# A nanobody against a Desulfobacter DUF1858 protein

The target was a DUF1858 domain-containing protein from Desulfobacter, and the sequence used may represent just one domain of it. The binder was a nanobody of 126 residues. All structures and binding outcomes described here were computed, and none was measured in an assay.

Target sequence: MTDKSENSSSTGAIEPGMTVLDIVSTYSATQEVFKRWDDKAGECICCNALFEPLETVSEKYNLDLSALVQELKKAADNCRNRINP

Starting nanobody: EVQLQASGGGLVQAGGSLRLSCAASGRTSSIILMAWFRQAPGKEREFVTAILISMGSTSYTDSVKGRFTISRDNAKNTVYLEMNSLKPEDTAVYYCATLTDPSGGGRRIEEIFDYWGQGTQVTVSS

Computed backbone of the complex, before any changes:
Amino acid sequence: MTDKSENSSSTGAIEPGMTVLDIVSTYSATQEVFKRWDDKAGECICCNALFEPLETVSEKYNLDLSALVQELKKAADNCRNRINP
Amino acid sequence: EVQLQASGGGLVQAGGSLRLSCAASGRTSSIILMAWFRQAPGKEREFVTAILISMGSTSYTDSVKGRFTISRDNAKNTVYLEMNSLKPEDTAVYYCATLTDPSGGGRRIEEIFDYWGQGTQVTVSS
Repeated sequence: MTDKSENSSSTGAIEPGMTVLDIVSTYSATQEVFKRWDDKAGECICCNALFEPLETVSEKYNLDLSALVQELKKAADNCRNRINP
Repeated sequence: EVQLQASGGGLVQAGGSLRLSCAASGRTSSIILMAWFRQAPGKEREFVTAILISMGSTSYTDSVKGRFTISRDNAKNTVYLEMNSLKPEDTAVYYCATLTDPSGGGRRIEEIFDYWGQGTQVTVSS
């Protein structure tokens, strides 16, 4: 198991086992995705579940995990225009 | 580089309040997340609270929810920790830290943060 190709079939290094912090710290554009999903959760996901895996977030808030992962992957793909000072 | 200066610690009676400050200088535009950690004598350093700079979202460890508030002064590149209803268990050196480069590989929370301040002592007497 020395090959990481299982994670590279798409640009998303986003997996259900990653925490909210892992995701937002790696892909800044994903913060907007979580903000849109706060309405479905009934509270701020980044505030209340920052260190929780996405699997746990989906269970805690009764969210569609696959839809959330898909939106996060899409946002991560768009993160390429990040400006480094 | 980012330089962090934490201040505002001191001695306070249980039930009292303190306000800590963490001033950031250097390449502050690269800061993604600012956080407070604490380390009590003989204990491991633990996460206390964090603020996401772009969105202003805040997170707290359970033991401080409702008592501590993190806030940010955008004009000064400074975050604050307002600590109310202090308990002897809150006695620790408080550290501020930043995340600027998400390329860290470790899973431990403190390993994610790349710049650290020197810390400020908070002592809560009973």

The site combined helical residues of the target (L21, D22, V24, S25, T26, Q31, C46, C47 and N48) with loop residues (T19, C44, L50, F51 and P53). Numbering runs sequentially along each chain and follows no antibody scheme.

At the outset, the binder's CDR2 lay across the target's C46, C47 and L50, with hydrogen bonds to Q31 and the backbone of C47. CDR3 met the target's L21, S25, T26 and F51, and the binder's framework residue F47 also rested on F51. Each round mutated the current lead, the best design up to that point, and was judged against it.

## CDR2 and the target's cysteines

Round 1 combined L33A, T58Q and S59Y. The binder's L33 had grazed the target's L21, and T58 had grazed C46 and C47. Binder S59 had lain against C47 and L50, hydrogen bonding to the C47 backbone. After these mutations, the binder showed a large predicted loss in affinity relative to the current lead. It could not be placed reliably on the target. Tyrosine may have been too bulky for the serine's position, although the other mutations could also have been responsible.

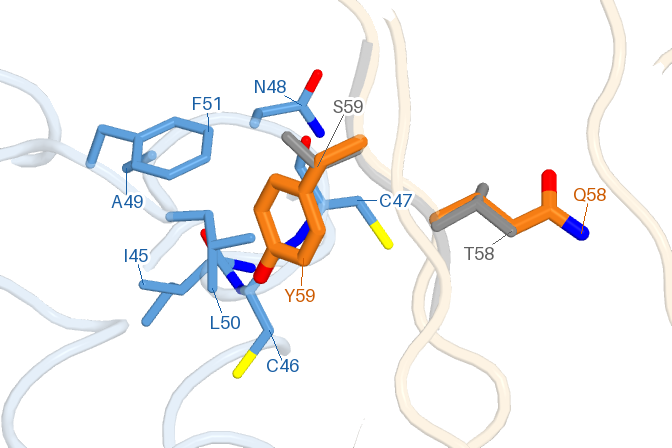
S59Y and T58Q near the target's C46, C47 and L50, with the variant laid onto the earlier pose, old side chains in gray, new ones in orange and target residues in blue. Here and below, any dashes link polar atoms that lie close in one sampled model; only those that persist from model to model count as bonds in the text.

Round 2 paired R27V with L52F. The binder's R27 had made no lasting contact, while L52 had rested on the target's C46. The predicted outcome, with the current lead as the point of comparison, was a heavy loss. No trustworthy pose emerged. A rigid ring may have fitted poorly in place of the leucine, but an effect of R27V on the shape of CDR1 could not be excluded.

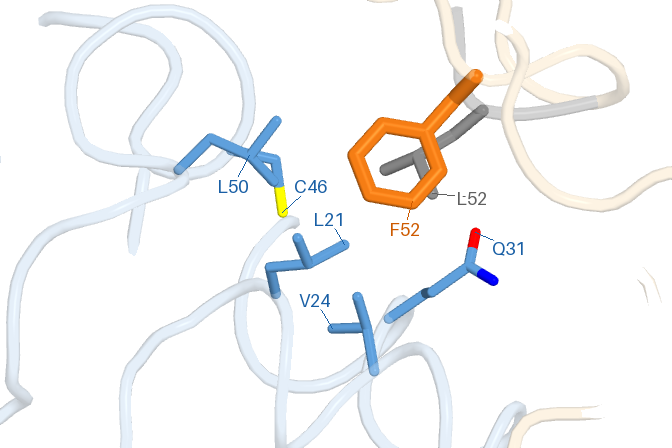
L52F with the target's V24, Q31, C46 and L50.

Round 3 introduced S57D, S59A and T100L. The binder's S57 had brushed the target's C44, C46 and C47, S59 had supplied the hydrogen bond to C47, and T100 had no regular partner. Together, the mutations were predicted to disfavor binding. The variant's placement was uncertain. Alanine lacks the hydroxyl needed for that hydrogen bond, which offered one possible explanation.

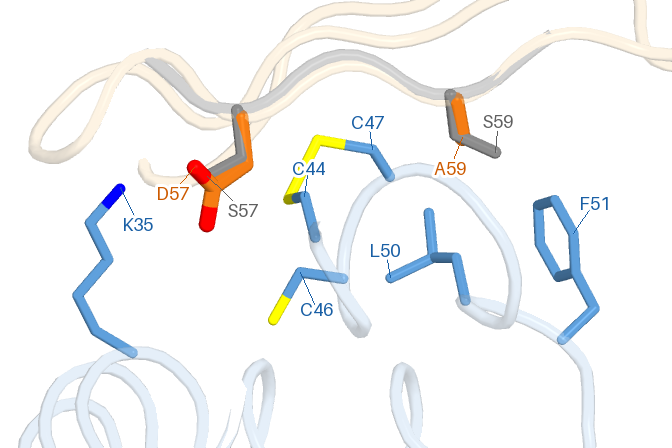
S59A and S57D near the target's C44, C46, C47 and L50, with the variant laid onto the earlier pose.

Round 4 combined S57D with R107F. The binder's S57 had only skimmed the target's cysteines, and R107 had no persistent contact. As far as predicted binding went, the pair was strongly detrimental. Again there was no dependable pose. A carboxylate is costly to strip of water beside nonpolar sulfur atoms, which may have mattered, though the two mutations were not separated.

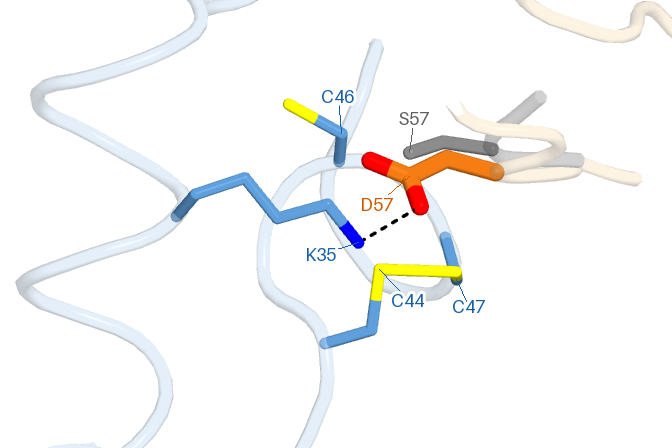
S57D with the target's K35, C44, C46 and C47.

## CDR3 and its neighbors around L21, S25 and F51 of the target

Round 5 made T58A and L99Y. The binder's T58 had lightly touched the target's C46 and C47, and L99 had leaned on S25. For this variant, predicted affinity improved greatly, and it became the current lead with both mutations. Binder Y99 lay against the target's L21 and S25 and hydrogen bonded to S25, while A58 just reached C47. The binder's L33 and L52 gained contact with the target's L50, and I112 lost contact with L21. Tyrosine plausibly suited this patch by offering a ring to the leucine and a polar group to the serine, though T58A may have contributed too.

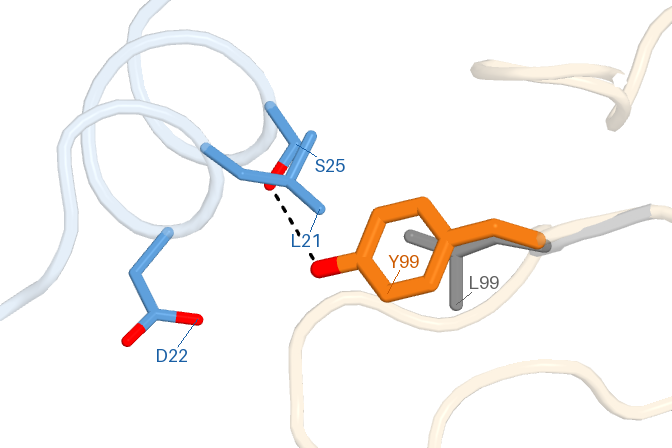
L99Y with the target's L21, D22 and S25, the old binder laid onto the new pose.

Round 6 tested Y99V alone, replacing the tyrosine that had engaged the target's L21 and S25. After the mutation, the binder showed a loss in computed affinity. Valine scarcely reached S25 and made neither the L21 contact nor the hydrogen bond. Elsewhere, binder S59 gained the target's L50 and binder I112 lost F51. This single change showed that tyrosine mattered in the model, probably for its reach and its hydroxyl.

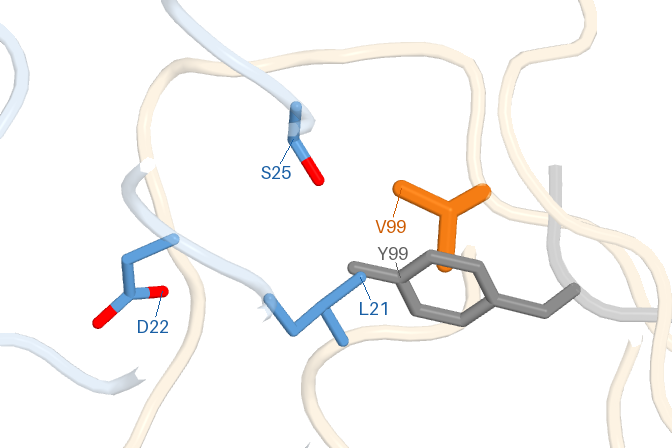
Y99V with the target's L21, D22 and S25.

Round 7 joined S57L to Y99S. The binder's S57 had sat at the fringe of the target's cysteines, and Y99 had spanned L21 and S25. The predicted result against the current lead was a large loss. Binder L57 settled on the target's C46, but S99 held no stable contact, and the pose moved. The binder's A50 now met F51 and its L52 met L21 and S25, while I32 left S25 and both L33 and L52 left the target's L50. A hydroxyl on so short a side chain apparently could not replace tyrosine, although L57 may also have driven the shift.

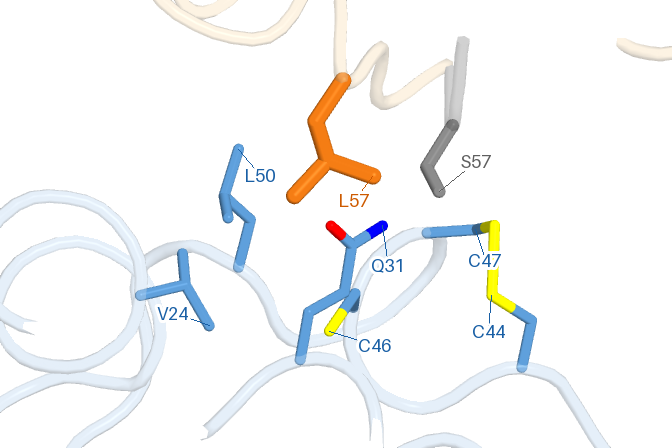
S57L with the target's V24, Q31, C44, C46, C47 and L50.

Round 8 brought in S57R and I109V. The binder's S57 had grazed the target's cysteines, and I109 had rested against F51. These mutations were predicted to disfavor binding strongly. No credible pose was found. Arginine may have crowded the cysteine patch, and valine offered less surface to the phenylalanine.

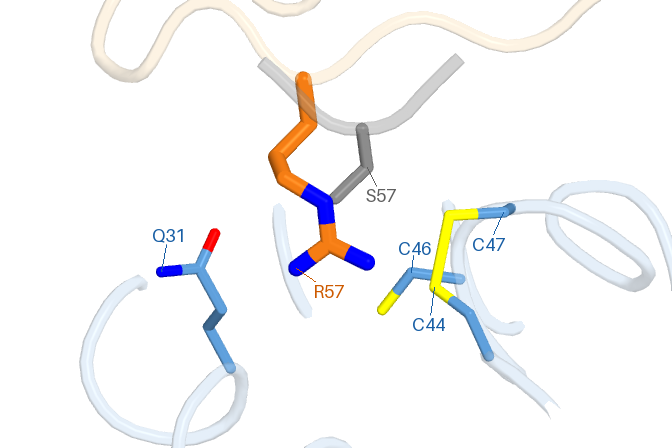
S57R with the target's Q31, C44, C46 and C47.

Round 9 combined L33W and S54A. The binder's L33 had nestled among the target's L21, L50 and F51, and S54 had hydrogen bonded to Q31. For modelled binding, the combination was highly detrimental. The complex could not be predicted with confidence. Tryptophan may have overfilled the leucine's space, while alanine gave up a polar partner for Q31, and either could have explained the result.

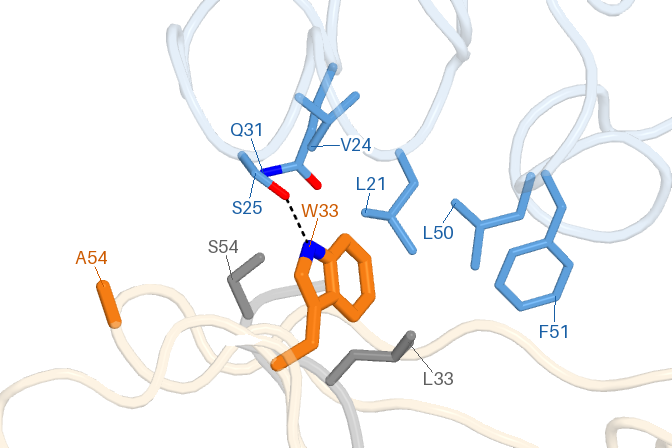
L33W and S54A with the target's L21, Q31, L50 and F51.

Round 10 made Y99L and P102G. The binder's Y99 had contacted the target's L21 and S25, and P102 had lain against S25. For this variant, predicted affinity declined. Binder L99 kept the L21 contact without the hydrogen bond, G102 only brushed S25 and T26, and I112 regained L21. Both mutations loosened contact with the target's S25, a likely source of the decline, and glycine also removed proline's restraint on the loop.

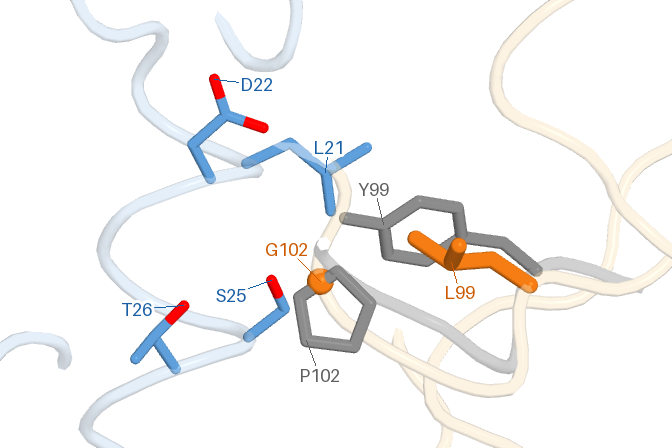
Y99L and P102G with the target's L21, D22, S25 and T26.

## Side chains across CDR2 and CDR3

Round 11 introduced I53L, G106T and I112L. The binder's I53 and G106 had no consistent contacts, while I112 had lain on the target's F51. After these mutations, the binder showed a predicted gain in affinity, and all three passed into the current lead. Binder L112 still met F51, and L53 and T106 had no regular partners. The contacts did not explain the gain, and no one mutation could be credited.

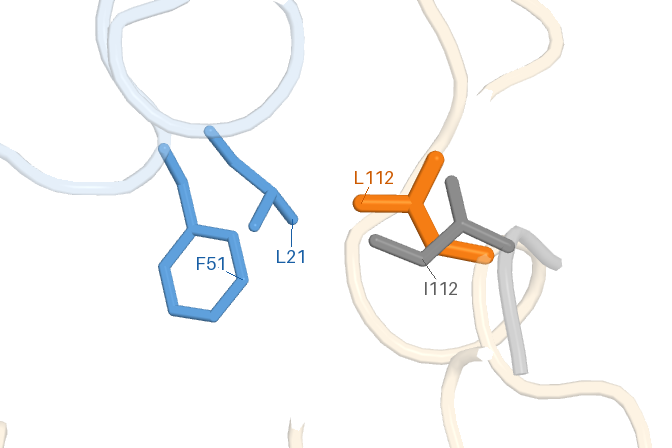
I112L with the target's L21 and F51.

Round 12 combined L52Q, S54G and Y99R. The binder's L52 had covered the target's V24 and L50, S54 had bonded to Q31, and Y99 had touched L21 while bonding to S25. The computed outcome relative to the current lead was a severe loss. The variant had no reliable placement. It probably suffered from disturbing several parts of the interface at once, including putting a polar amide where leucine had met hydrophobic side chains.

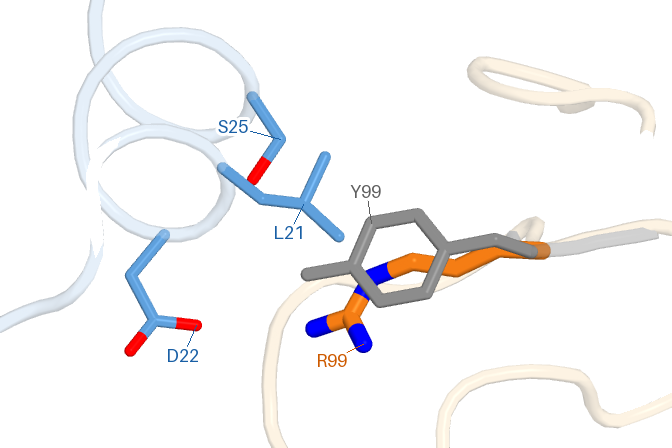
Y99R near the target's L21, D22 and S25, with the variant laid onto the earlier pose.

Round 13 paired Y99Q with T106N. The binder's Y99 had engaged the target's L21 and S25, whereas T106 had no steady partner. The pair disfavored binding in the prediction. Binder Q99 reached L21 but made no hydrogen bond to S25, and N106 remained out of regular contact. A flexible amide seemed a poor substitute for a hydroxyl held on a rigid ring, though T106N may have shared the blame.

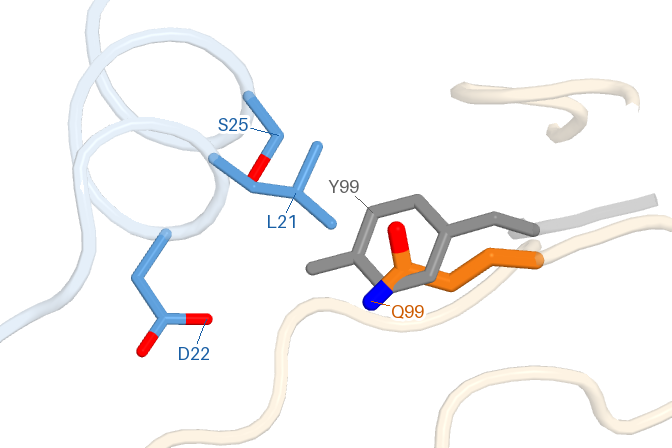
Y99Q with the target's L21, D22 and S25.

## The middle of CDR3 and the rim of the site

Round 14 tested S103G alone. The binder's S103 had made no lasting contact with the target. As far as predicted binding went, the mutation was beneficial, and it entered the current lead. The backbones of binder G103 and G104 now hydrogen bonded to the target's D22, and T106 came to rest on P53. Glycine permits backbone angles that are difficult for other residues, and it probably let the loop turn its amides toward the carboxylate.

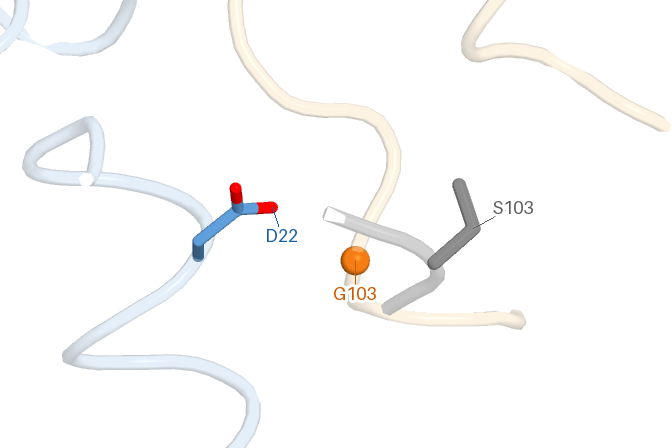
S103G with the target's D22.

Round 15 made I32R and G104F. The binder's I32 had lain against the target's S25, and G104 had bonded to D22 through its backbone. For this variant, predicted affinity fell sharply. Binder R32 kept contact with S25 and bonded to its backbone, and F104 lay on the target's M18 and D22. However, the hydrogen bonds from binder positions 104 and 105 to D22 disappeared, as did the bond from Y99 to S25 and the contact of T106 with P53. Phenylalanine may have disrupted the glycine turn, although R32 could also have interfered at S25.

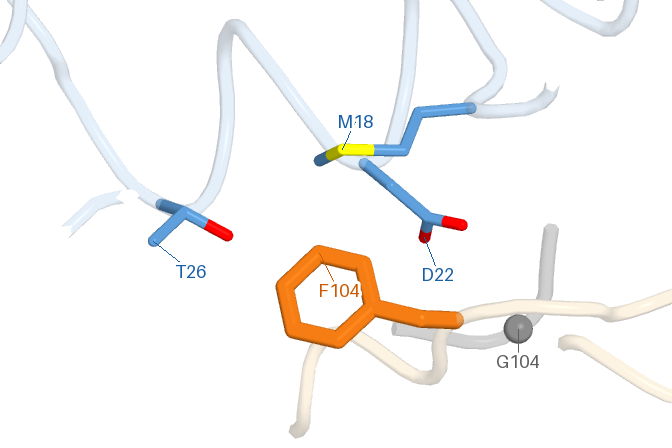
G104F with the target's M18, D22 and T26, the old binder laid onto the new pose.

Round 16 combined I32P, S57D and I109T. These binder residues had rested on the target's S25, C46 and F51, respectively. After the mutations, the binder showed a large loss in predicted affinity. Binder P32 and T109 kept their partners, and D57 lay along the target's cysteines and formed a salt bridge with K35. The pose shifted, however. Binder L33 lost the target's L50 and F51, L52 exchanged L50 for Q31 and C46, and S59 gained contact with C47. The salt bridge apparently did not compensate for the lost hydrophobic contacts.

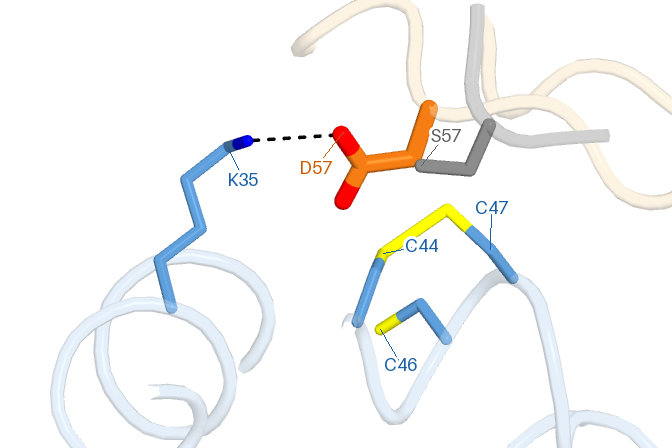
S57D with the target's K35, C44, C46 and C47.

## The interface as a whole

The best design was the lead from round 14, carrying I53L, T58A, L99Y, S103G, G106T and I112L. Its predicted binding was far better than that of the starting nanobody, and its interface was modelled with confidence.

Final nanobody: EVQLQASGGGLVQAGGSLRLSCAASGRTSSIILMAWFRQAPGKEREFVTAILLSMGSASYTDSVKGRFTISRDNAKNTVYLEMNSLKPEDTAVYYCATYTDPGGGTRRIEELFDYWGQGTQVTVSS

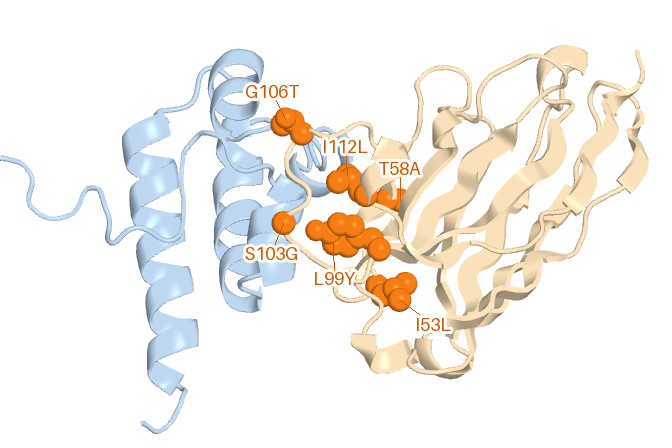
The whole final complex, with the target in pale blue, the binder in pale orange and side chains that differ from the start as orange spheres.

The predictions favored hydrophobic cover for the target's L21, V24, L50 and F51, supplied by the binder's L33, F47, L52, I109 and L112. At binder position 99 they favored tyrosine, which both covered L21 and hydrogen bonded to S25, a residue also flanked by the binder's I32 and P102. The target's D22 was best served by backbone hydrogen bonds from glycines at binder positions 103 to 105, with T106 resting on P53. In CDR2, the favored design kept small serines: S54 bonded to the target's Q31, S57 lay beside M55 on C46, and S59 bonded to the backbone of C47.

The predictions argued against replacing binder Y99, adding bulk at positions 33, 52, 59 or 104, placing charged or larger residues at 57, and removing the hydroxyls at 54 and 59. Apart from the evidence at position 99, these cautions came from combined mutations and were therefore less certain. New contacts, even a salt bridge, brought no predicted benefit in variants that gave up the hydrophobic patch or the hydrogen bonds to the target's D22 and S25.